Engineer: The target is the ribonuclease P protein component from Nitrosomonadaceae, and the binder is an antibody Fv. Residues are numbered sequentially along each chain shown.
Target sequence: MLPKAYKLHKAKEFSSVIQFRCVENSNFLQVFVKPNNQSHSRLGLIVPVKIERLSVKRNQVKRVLRIIFCEQQKNSMGLDLVVRLRRPVTRTDLSKIKEEYKALLIKLQRCCG
Starting heavy-chain and light-chain sequences, the first reference: VH: EVQLVESGGGLVQPGGSLRLSCAASEFTIDDYHMSWVRQAPGKGLEWVSVIYSSGGTDYADSVKGRFTISRDSSKNTLYLQMNSLRAEDTAVYYCARATRNQALDYWGQGTLVTVSS VL: DIQMTQPPSPLFASVGDRVTITCRASQSMYLVVAWYQQKPGKAPKLLIYKASTLASGVPSRFSGSGSETEFTLTISSLQPDDFATYYCQQTDLDTWTFGQGTKVEIK

Computed backbone of the complex, before any changes:
């Protein structure tokens, strides 16, 4: 479970992060980051219906991404993140998504610097 | 200074194939997004493809399934493999580096591809 | 796909004029806009990114503004070196699109 303080809520918050345009793309993910002036990170998720048509699968992907965000939170402190799914995910792809998230986050550190 | 040098353009018949190369200097291509942009004679700019620093790729609809963007880190070189070429693919092809803000801050001089019988 | 529309070419102007080029997007999602200058036989050169940020080495007479669906490049006092074609470019998430270009010609 992800507390409200760790979530992006409003469309303007999503737009602000996306339009800051510090971005990386992998096979499954697109991740946008924007520095915030806070001691912790926040997460916004975009799992398009076009990519995953079943709501149950979209919610499963969101849950997995929230878990990965929590595990990696110390490596994203001070950042607002928007994570977008680019491709459908199978069960065997879940470890790839975690690896991709970690790799993208390393690349995105240069946006802070 | 950053330099991008395209090569591999030329005359090719419809249905043929061609591989473009773009040699980069003064930066590591794996650290940036890299893009191909083309310009038909007397026409405007058209985005073709991008490879992200992470290795993901995207293509314009007009080339999807026919063109493949790739890179070779050991040679610091970007490639565009173009298959099933059509007359409308005739253009100067530019290699360009993308900033983290998805703007193209350095461009090569371009290489001409002519698709004609 | 998002389409970008620029004014018809050519746009005639004299040295010293204030020149404004508008670029309009067909949709308003998560757009960021960049502006490029291209002279005949040469590669484009980045002028403005993120709608209003001046690229390194670009003269301060160039400025950008706008949001949502309408974006503007302004040359405050046109110089001889500024006669060229200007393109806007947007990126909506991972889709890249150029406007058709606007050629600025001597009046």
């Amino acid at each position: 479970m992800l507390p409200k303080a760790y979530k992006l809520h409003k469309a303007k918050e999503f737009s602000s992060v996306i339009q800051f345009r510090c971005v990386e793309n992998s096979n499954f993910l697109q991740v946008f980051v924007k520095p915030n002036n806070q001691s912790h990170s926040r997460l916004g998720l975009i799992v398009p219906v076009k990519i995953e048509r079943l709501s149950v699968k979209r919610n499963q992907v969101k849950r997995v991404l929230r878990i990965i965000f929590c595990e990696q939170q110390k490596n994203s402190m001070g950042l607002d993140l928007v994570v977008r799914l680019r491709r459908p995910v199978t069960r065997t792809d879940l470890s790839k998504i975690k690896e991709e998230y970690k790799a993208l986050l390393i690349k995105l550190q240069r946006c802070c610097g | 200074e950053v330099q991008l040098v395209e090569s591999g353009g030329g005359l090719v018949q419809p249905g043929g194939s061609l591989r473009l190369s773009c040699a980069a200097s003064e930066f590591t291509i794996d650290d940036y997004h890299m893009s191909w942009v083309r310009q038909a004679p007397g026409k405007g700019l058209e985005w073709v493809s991008v490879i992200y620093s992470s290795g993901g790729t995207d293509y314009a609809d007009s080339v999807k399934g026919r063109f493949t963007i790739s890179r070779d880190s050991s040679k610091n070189t970007l490639y565009l493999q173009m298959n099933s070429l059509r007359a409308e693919d005739t253009a100067v092809y530019y290699c360009a580096r993308a900033t983290r803000n998805q703007a193209l801050d350095y461009w090569g001089q371009g290489t001409l591809v002519t698709v004609s019988s | 796909d998002i389409q970008m529309t620029q004014p018809p070419s050519p746009l005639f102007a004299s040295v010293g004029d204030r020149v404004t080029i508008t670029c309009r997007a067909s949709q308003s999602m998560y757009l960021v806009v960049a502006w490029y200058q291209q002279k005949p036989g040469k590669a484009p050169k980045l002028l403005i990114y993120k709608a209003s940020t001046l690229a390194s080495g670009v003269p301060s007479r160039f400025s950008g503004s706008g949001s949502e669906t309408e974006f503007t490049l302004t040359i405050s006092s046109l110089q001889p070196d500024d006669f060229a074609t200007y393109y806007c470019q947007q990126t909506d998430l991972d889709t890249w699109t150029f406007g058709q270009g606007t050629k600025v010609e001597i009046k």
Structures and changes in binding alike come from a structure prediction model, not from laboratory measurement.

Engineer: The first variant carries two heavy-chain replacements, Gly56His in CDR-H2 and Gln102Val in CDR-H3. How does it fare?

Analyst: Predicted binding is greatly reduced, so the reference stays. There, heavy-chain Gln102 hydrogen-bonds to target Arg21 and lies against Arg21 and Val23, while Gly56 only grazes Asn25 and Ser26. The variant has no reliably modelled placement. Valine cannot replace the side-chain hydrogen bond, which may contribute, but the two replacements are not separated.

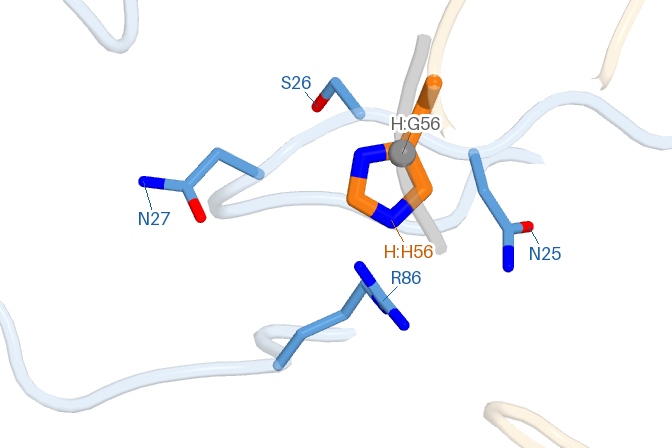
Close-up of heavy-chain Gly56His near target Asn25, Ser26, Asn27 and Arg86, with the old side chain gray, the new one orange and target residues blue. Dashes in these pictures mark polar contacts in a single prediction; the text counts only contacts that most of the models share.

Engineer: Next, two light-chain replacements: Lys50Asp in CDR-L2 and Leu93Met in CDR-L3.

Analyst: This variant scores plainly below the reference, which is kept. Met93 preserves everything Leu93 does: contact with target Ile18, Phe32 and Arg84, and a backbone hydrogen bond to Gln30. Lys50 loses its slight contact with Gln19 and Phe20 on becoming aspartate, and light-chain Asp94 loses a salt bridge with Arg86. That lost charge pair may matter, though which replacement causes it is unclear.

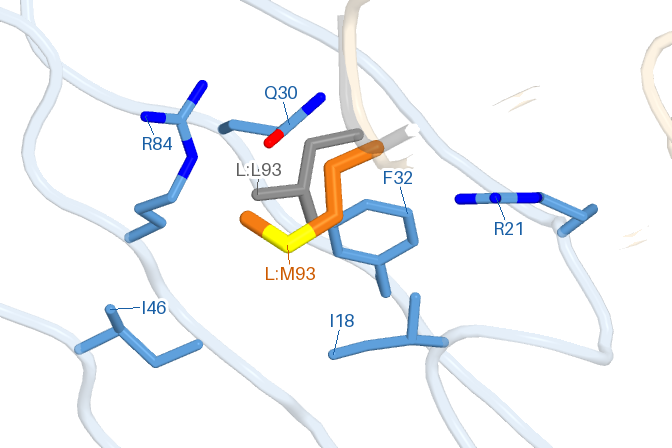
Close-up of light-chain Leu93Met with target Ile18, Arg21, Gln30, Phe32, Ile46 and Arg84.

Engineer: What about heavy-chain Tyr32Glu in CDR-H1 together with light-chain Leu31Asn in CDR-L1 and Thr91Tyr in CDR-L3?

Analyst: The modelled interface deteriorates severely, and the reference is unchanged. Heavy-chain Tyr32 has no lasting target contact to lose. Light-chain Leu31 and Thr91 use their backbones to hydrogen-bond to target Gln19 and Arg21, respectively. None of the three new residues is placed with confidence. Tyrosine's much greater size at 91 may disturb that close contact, but the combination hides each replacement's share.

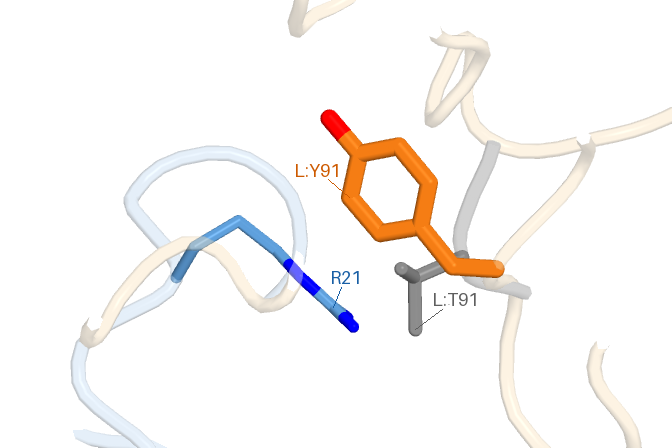
Close-up of light-chain Thr91Tyr beside target Arg21.

Engineer: Now three heavy-chain replacements: Asp31Pro and Tyr32Glu in CDR-H1, and Ser53Arg in CDR-H2.

Analyst: These are predicted to be very harmful together, so none is carried forward. Arg53 does gain a salt bridge with target Glu24, where Ser53 makes only slight contact with Glu24 and Lys107. Against that, Asp31 gives up its light touch on Lys107 and Arg110, and light-chain Asp94 loses its salt bridge with Arg86. Perhaps removing a negative charge beside the target's basic residues outweighs the new pair.

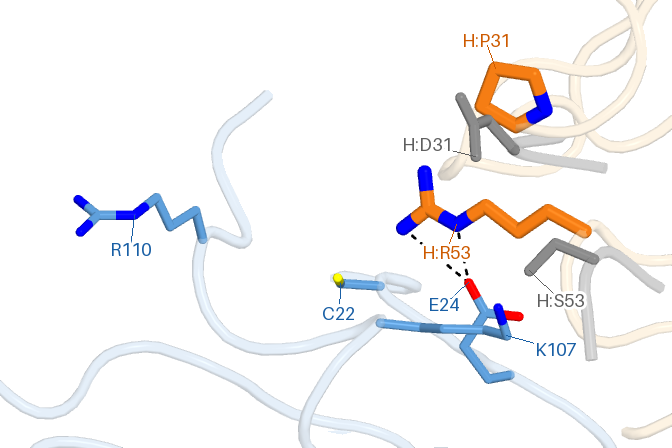
Close-up of heavy-chain Ser53Arg and Asp31Pro with target Cys22, Glu24, Lys107 and Arg110.

Engineer: Heavy-chain Gln102Glu, in CDR-H3, is tested alone. What happens?

Analyst: It is predicted to weaken binding, and the reference stays. Glu102 exchanges the glutamine's hydrogen bond to target Arg21 for a salt bridge and still rests against Val23, though no longer against Arg21. Opposite charges should suit each other here, so the contacts do not readily explain the drop.

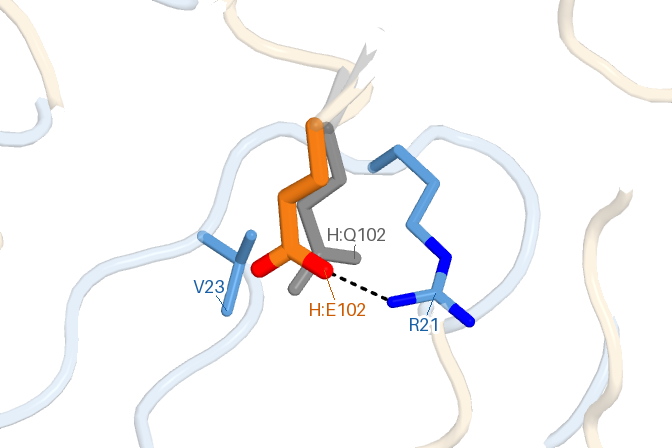
Close-up of heavy-chain Gln102Glu with target Arg21 and Val23.

Engineer: Three more on the heavy chain: Tyr52Glu and Gly56Arg in CDR-H2, with Gln102Tyr in CDR-H3.

Analyst: Predicted binding falls sharply, leaving the reference in place. Tyr52 lies against target Asn25, Gly56 brushes Asn25 and Ser26, and Gln102 engages Arg21 and Val23. With all three replaced, the model offers no dependable pose. Glutamate lacks tyrosine's broad aromatic surface, a possible cost at 52, but no single replacement can be blamed.

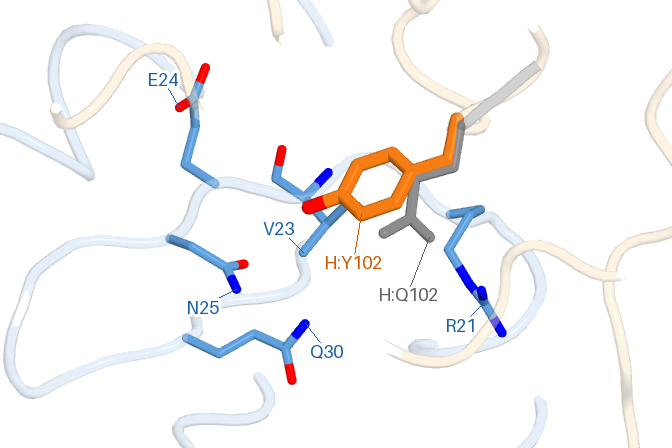
Close-up of heavy-chain Gln102Tyr, laid onto the earlier design's pose, with target Arg21, Val23, Glu24, Asn25 and Gln30.

Engineer: Heavy-chain Asp58Asn, in CDR-H2, comes next as a single replacement.

Analyst: Predicted binding is improved, and this variant becomes the reference. Surprisingly, Asp58's salt bridge with target Arg86 shrinks to a slight touch by Asn58, and light-chain Asp94 also loses its pairing with Arg86. Elsewhere, the heavy-chain Ser53 backbone hydrogen-bonds to Glu24, and Arg100 reaches Phe20, both resting on it and hydrogen-bonding to its backbone. These gains may compensate for the lost charge pairs.

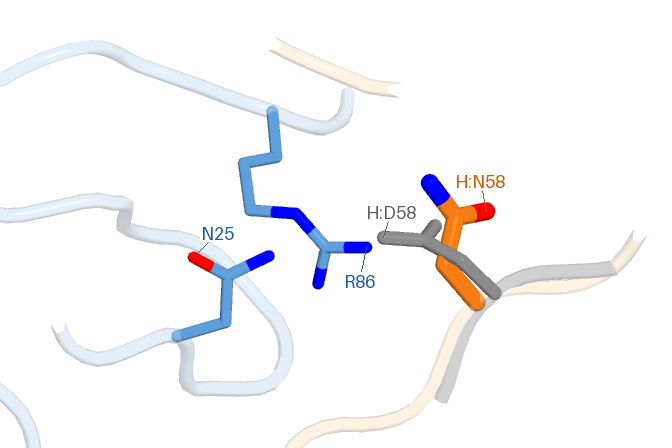
Close-up of heavy-chain Asp58Asn with target Asn25 and Arg86.

Engineer: With Asn58 in place, what do light-chain Tyr30Phe in CDR-L1 and Leu93Glu in CDR-L3 do?

Analyst: The variant scores far below the reference and is set aside. Tyr30 sits against target Ser15 and Ile18, with a backbone hydrogen bond to Arg21. Leu93 covers Ile18, Phe32 and Arg84, and its backbone bonds to Gln30. Neither new residue has a trustworthy modelled position. A charged glutamate probably fits poorly beside Ile18 and Phe32, although Phe30 is not tested separately.

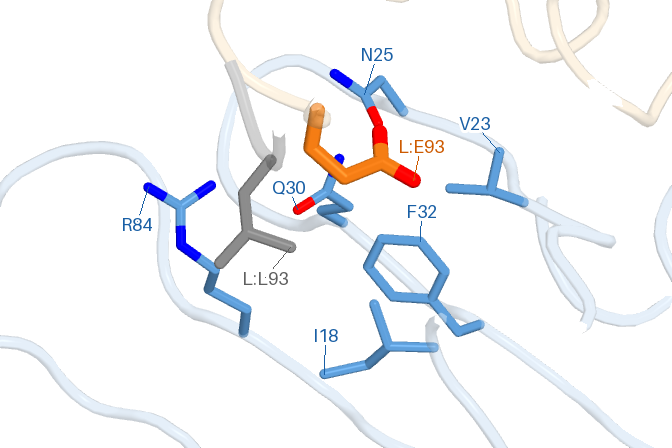
Close-up of light-chain Leu93Glu, laid onto the earlier design's pose, with target Ile18, Val23, Asn25, Gln30, Phe32 and Arg84.

Engineer: Light-chain Met29Arg, in CDR-L1, is another single replacement.

Analyst: Predicted binding is unchanged, and the reference is retained without it. Met29 has no stable target contact, and Arg29 only skims Ser15 and Gln19. Light-chain Asp94 regains its Arg86 salt bridge and hydrogen-bonds to Asn25, while heavy-chain Arg100 meets Cys111. However, the heavy-chain Ser53 backbone loses Glu24. These shifts may roughly cancel.

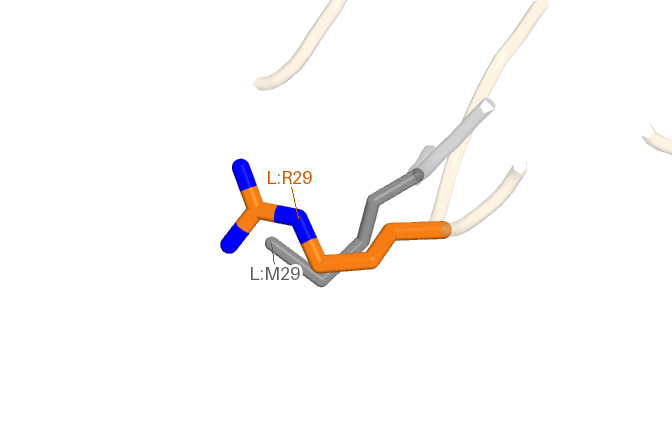
Close-up of light-chain Met29Arg, with no target residue close enough to be drawn.

Engineer: Then two heavy-chain replacements in CDR-H2, Ser54Ala and Thr57Ile.

Analyst: The modelled interface improves, and the pair joins Asn58 in the new reference. Ala54 drops the serine side chain's hydrogen bonds to target Glu24 and the Asn25 backbone, but keeps its own backbone bond to Glu24 and its contact there. Ile57 retains Thr57's backbone bond to Arg86. Heavy-chain Asn58 now hydrogen-bonds to Asn25 and Arg86, which may offset the loss. Credit belongs to the pair.

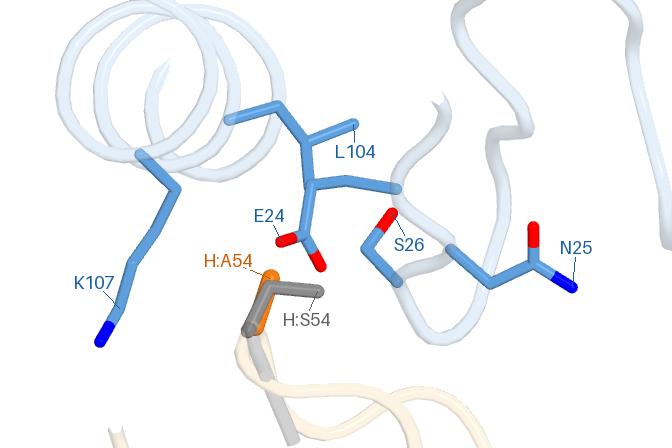
Close-up of heavy-chain Ser54Ala with target Glu24, Asn25, Ser26, Leu104 and Lys107.

Engineer: Does heavy-chain His33Lys in CDR-H1, combined with light-chain Tyr30Asp in CDR-L1, alter anything?

Analyst: The pair is predicted to be harmless, with no real gain, so the reference stands. Lys33 keeps the histidine's side-chain hydrogen bond to the Val23 backbone and adds contact with Val23. Asp30 keeps tyrosine's contacts and adds a hydrogen bond to Ser15. Around target Arg21, light-chain Thr91 gains a bond while heavy-chain Gln102 and light-chain Asp92 each lose one, perhaps balancing the account.

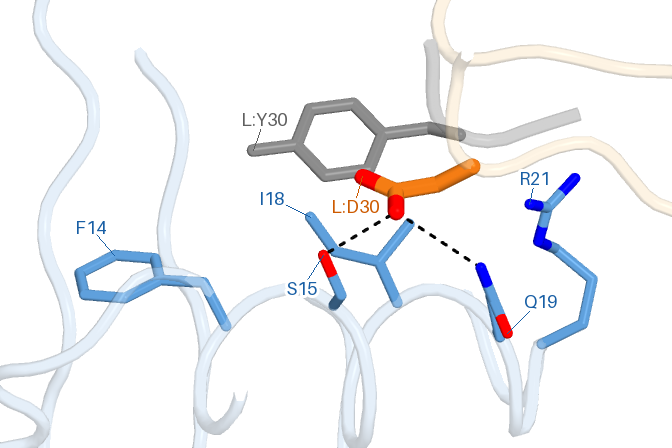
Close-up of light-chain Tyr30Asp with target Phe14, Ser15, Ile18, Gln19 and Arg21.

Engineer: Consider two prolines in heavy-chain CDR-H2: Ala54Pro and Gly56Pro.

Analyst: Together they are predicted to weaken binding drastically, and the reference holds. Ala54 and Gly56 both work through their backbones, bonding to target Glu24 and Asn25, respectively. Neither proline receives a credible placement. Proline's rigid backbone probably suits these positions badly, though the two are never tried apart.

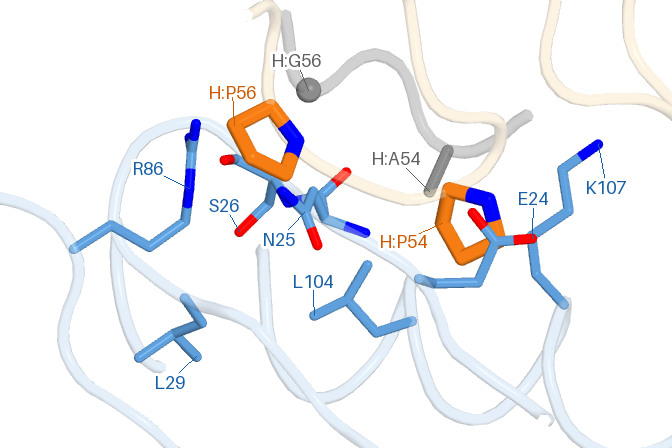
Close-up of heavy-chain Ala54Pro and Gly56Pro, laid onto the earlier design's pose, with target Glu24, Asn25, Ser26, Leu29, Arg86, Leu104 and Lys107.

Engineer: The next variant joins heavy-chain Asn58Tyr in CDR-H2 with light-chain Tyr30Arg in CDR-L1 and Leu93Lys in CDR-L3.

Analyst: It is predicted to be highly harmful, and the reference remains. Asn58 hydrogen-bonds to target Asn25 and Arg86, Tyr30 rests on Ser15 and Ile18, and Leu93 covers Phe32 and Arg84. The model cannot settle the replacements. Arg30 and Lys93 bring positive charge near target Arg21 and Arg84, a likely source of repulsion, but the three effects remain tangled.

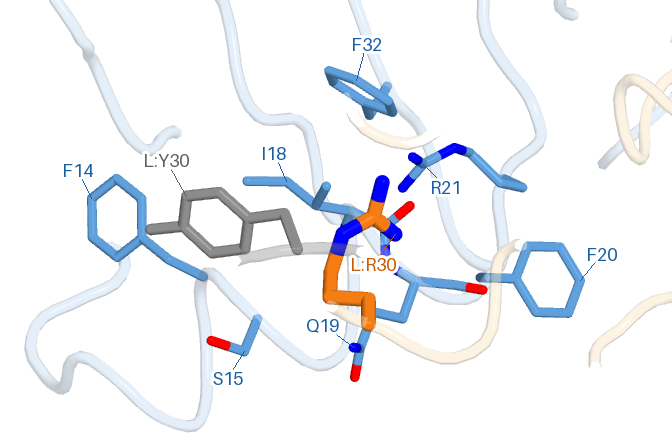
Close-up of light-chain Tyr30Arg, laid onto the earlier design's pose, with target Phe14, Ser15, Ile18, Gln19, Phe20, Arg21 and Phe32.

Engineer: And heavy-chain Gly55Arg in CDR-H2 with light-chain Leu93Ser in CDR-L3?

Analyst: Predicted binding is much reduced, so neither is adopted. Gly55 makes only slight contact with target Asn25, whereas Leu93 covers Phe32 and Arg84 and bonds to Gln30 through its backbone. No firm pose emerges. Serine is smaller and more polar than leucine, so it probably covers Phe32 less well; Arg55 may also contribute.

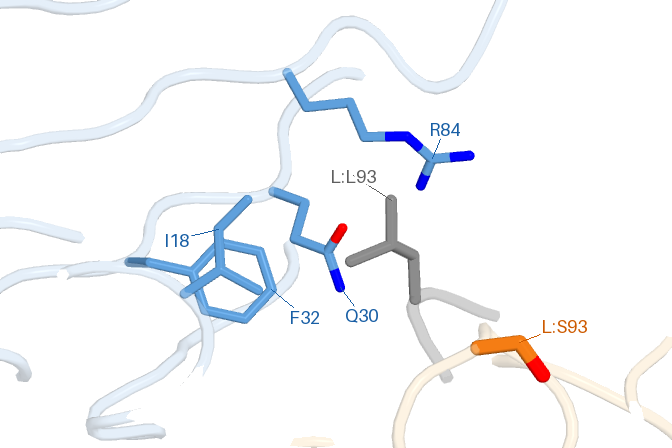
Close-up of light-chain Leu93Ser, laid onto the earlier design's pose, with target Ile18, Gln30, Phe32 and Arg84.

Engineer: Heavy-chain Gln102Glu returns, now alongside light-chain Leu31Ala in CDR-L1 and Thr91Ile in CDR-L3. What is the result?

Analyst: The variant scores above the reference and replaces it. Glu102 again forms a salt bridge with target Arg21 and touches Val23. Ala31 makes a backbone bond to Gln19, and Ile91 keeps Thr91's backbone bond to Arg21. Heavy-chain His33 now meets Glu24, heavy-chain Asn101 pairs backbone to backbone with Arg21, and light-chain Met29 reaches Ala11; Asn58 loses Asn25. The added contacts may explain the gain, but not which replacement earns it.

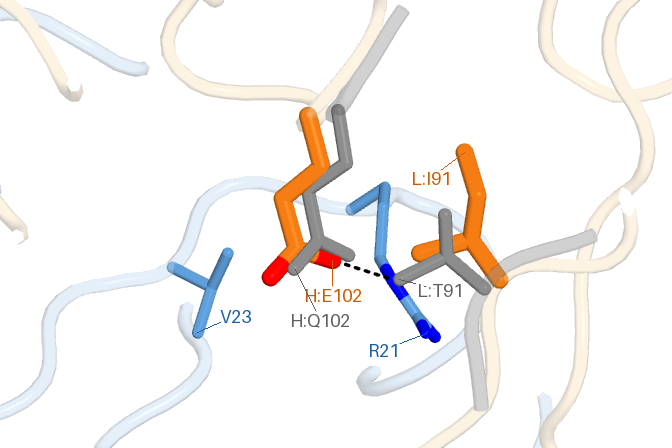
Close-up of heavy-chain Gln102Glu and light-chain Thr91Ile with target Arg21 and Val23.

Engineer: Which design is best overall?

Analyst: This last one, predicted to bind far better than the start. It carries heavy-chain Ser54Ala, Thr57Ile, Asp58Asn and Gln102Glu, plus light-chain Leu31Ala and Thr91Ile.
Final heavy-chain and light-chain sequences: VH: EVQLVESGGGLVQPGGSLRLSCAASEFTIDDYHMSWVRQAPGKGLEWVSVIYSAGGINYADSVKGRFTISRDSSKNTLYLQMNSLRAEDTAVYYCARATRNEALDYWGQGTLVTVSS VL: DIQMTQPPSPLFASVGDRVTITCRASQSMYAVVAWYQQKPGKAPKLLIYKASTLASGVPSRFSGSGSETEFTLTISSLQPDDFATYYCQQIDLDTWTFGQGTKVEIK

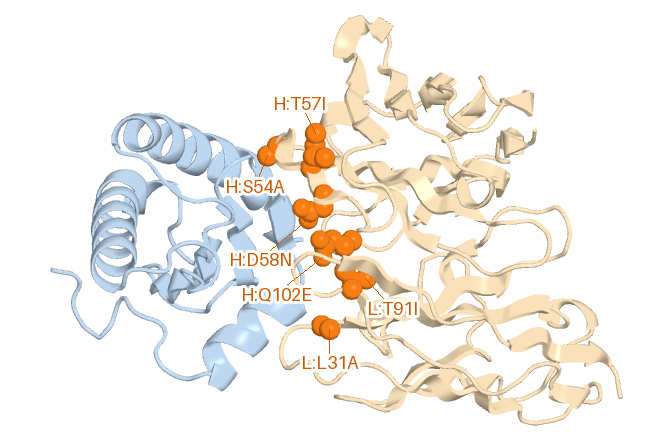
The whole final complex, with the target pale blue, the binder pale orange and the side chains that differ from the start shown as orange spheres.

Engineer: So what does this target want from a binder?

Analyst: The predictions favor a greasy side chain at light-chain 93, against target Ile18, Phe32 and Arg84. Leucine serves best; methionine keeps the contacts, while glutamate, lysine and serine appear only in variants that fail badly. Light-chain Tyr30 suits Phe14, Ser15 and Ile18, and aspartate seems tolerable there.

On the heavy chain, they favor asparagine at 58, the one gain isolated to a single replacement, and alanine at 54 with isoleucine at 57, supported as a pair. Keep Tyr52 against Glu24 and Asn25, and glycine at 56: histidine, arginine and proline there all coincide with large losses, always in company.

Target Arg21 welcomes a polar or acidic partner at heavy-chain 102, but glutamate's value depends on context: harmful alone in the start, part of a helpful trio later. Light-chain Ala31 and Ile91 share that trio's uncertain credit. Light-chain Asp94 pairs with Arg84 and is worth keeping.

Avoid prolines where the CDR-H2 backbone makes the contacts, and be wary of extra positive charge near Arg21 and Arg84, though Met29Arg appears harmless.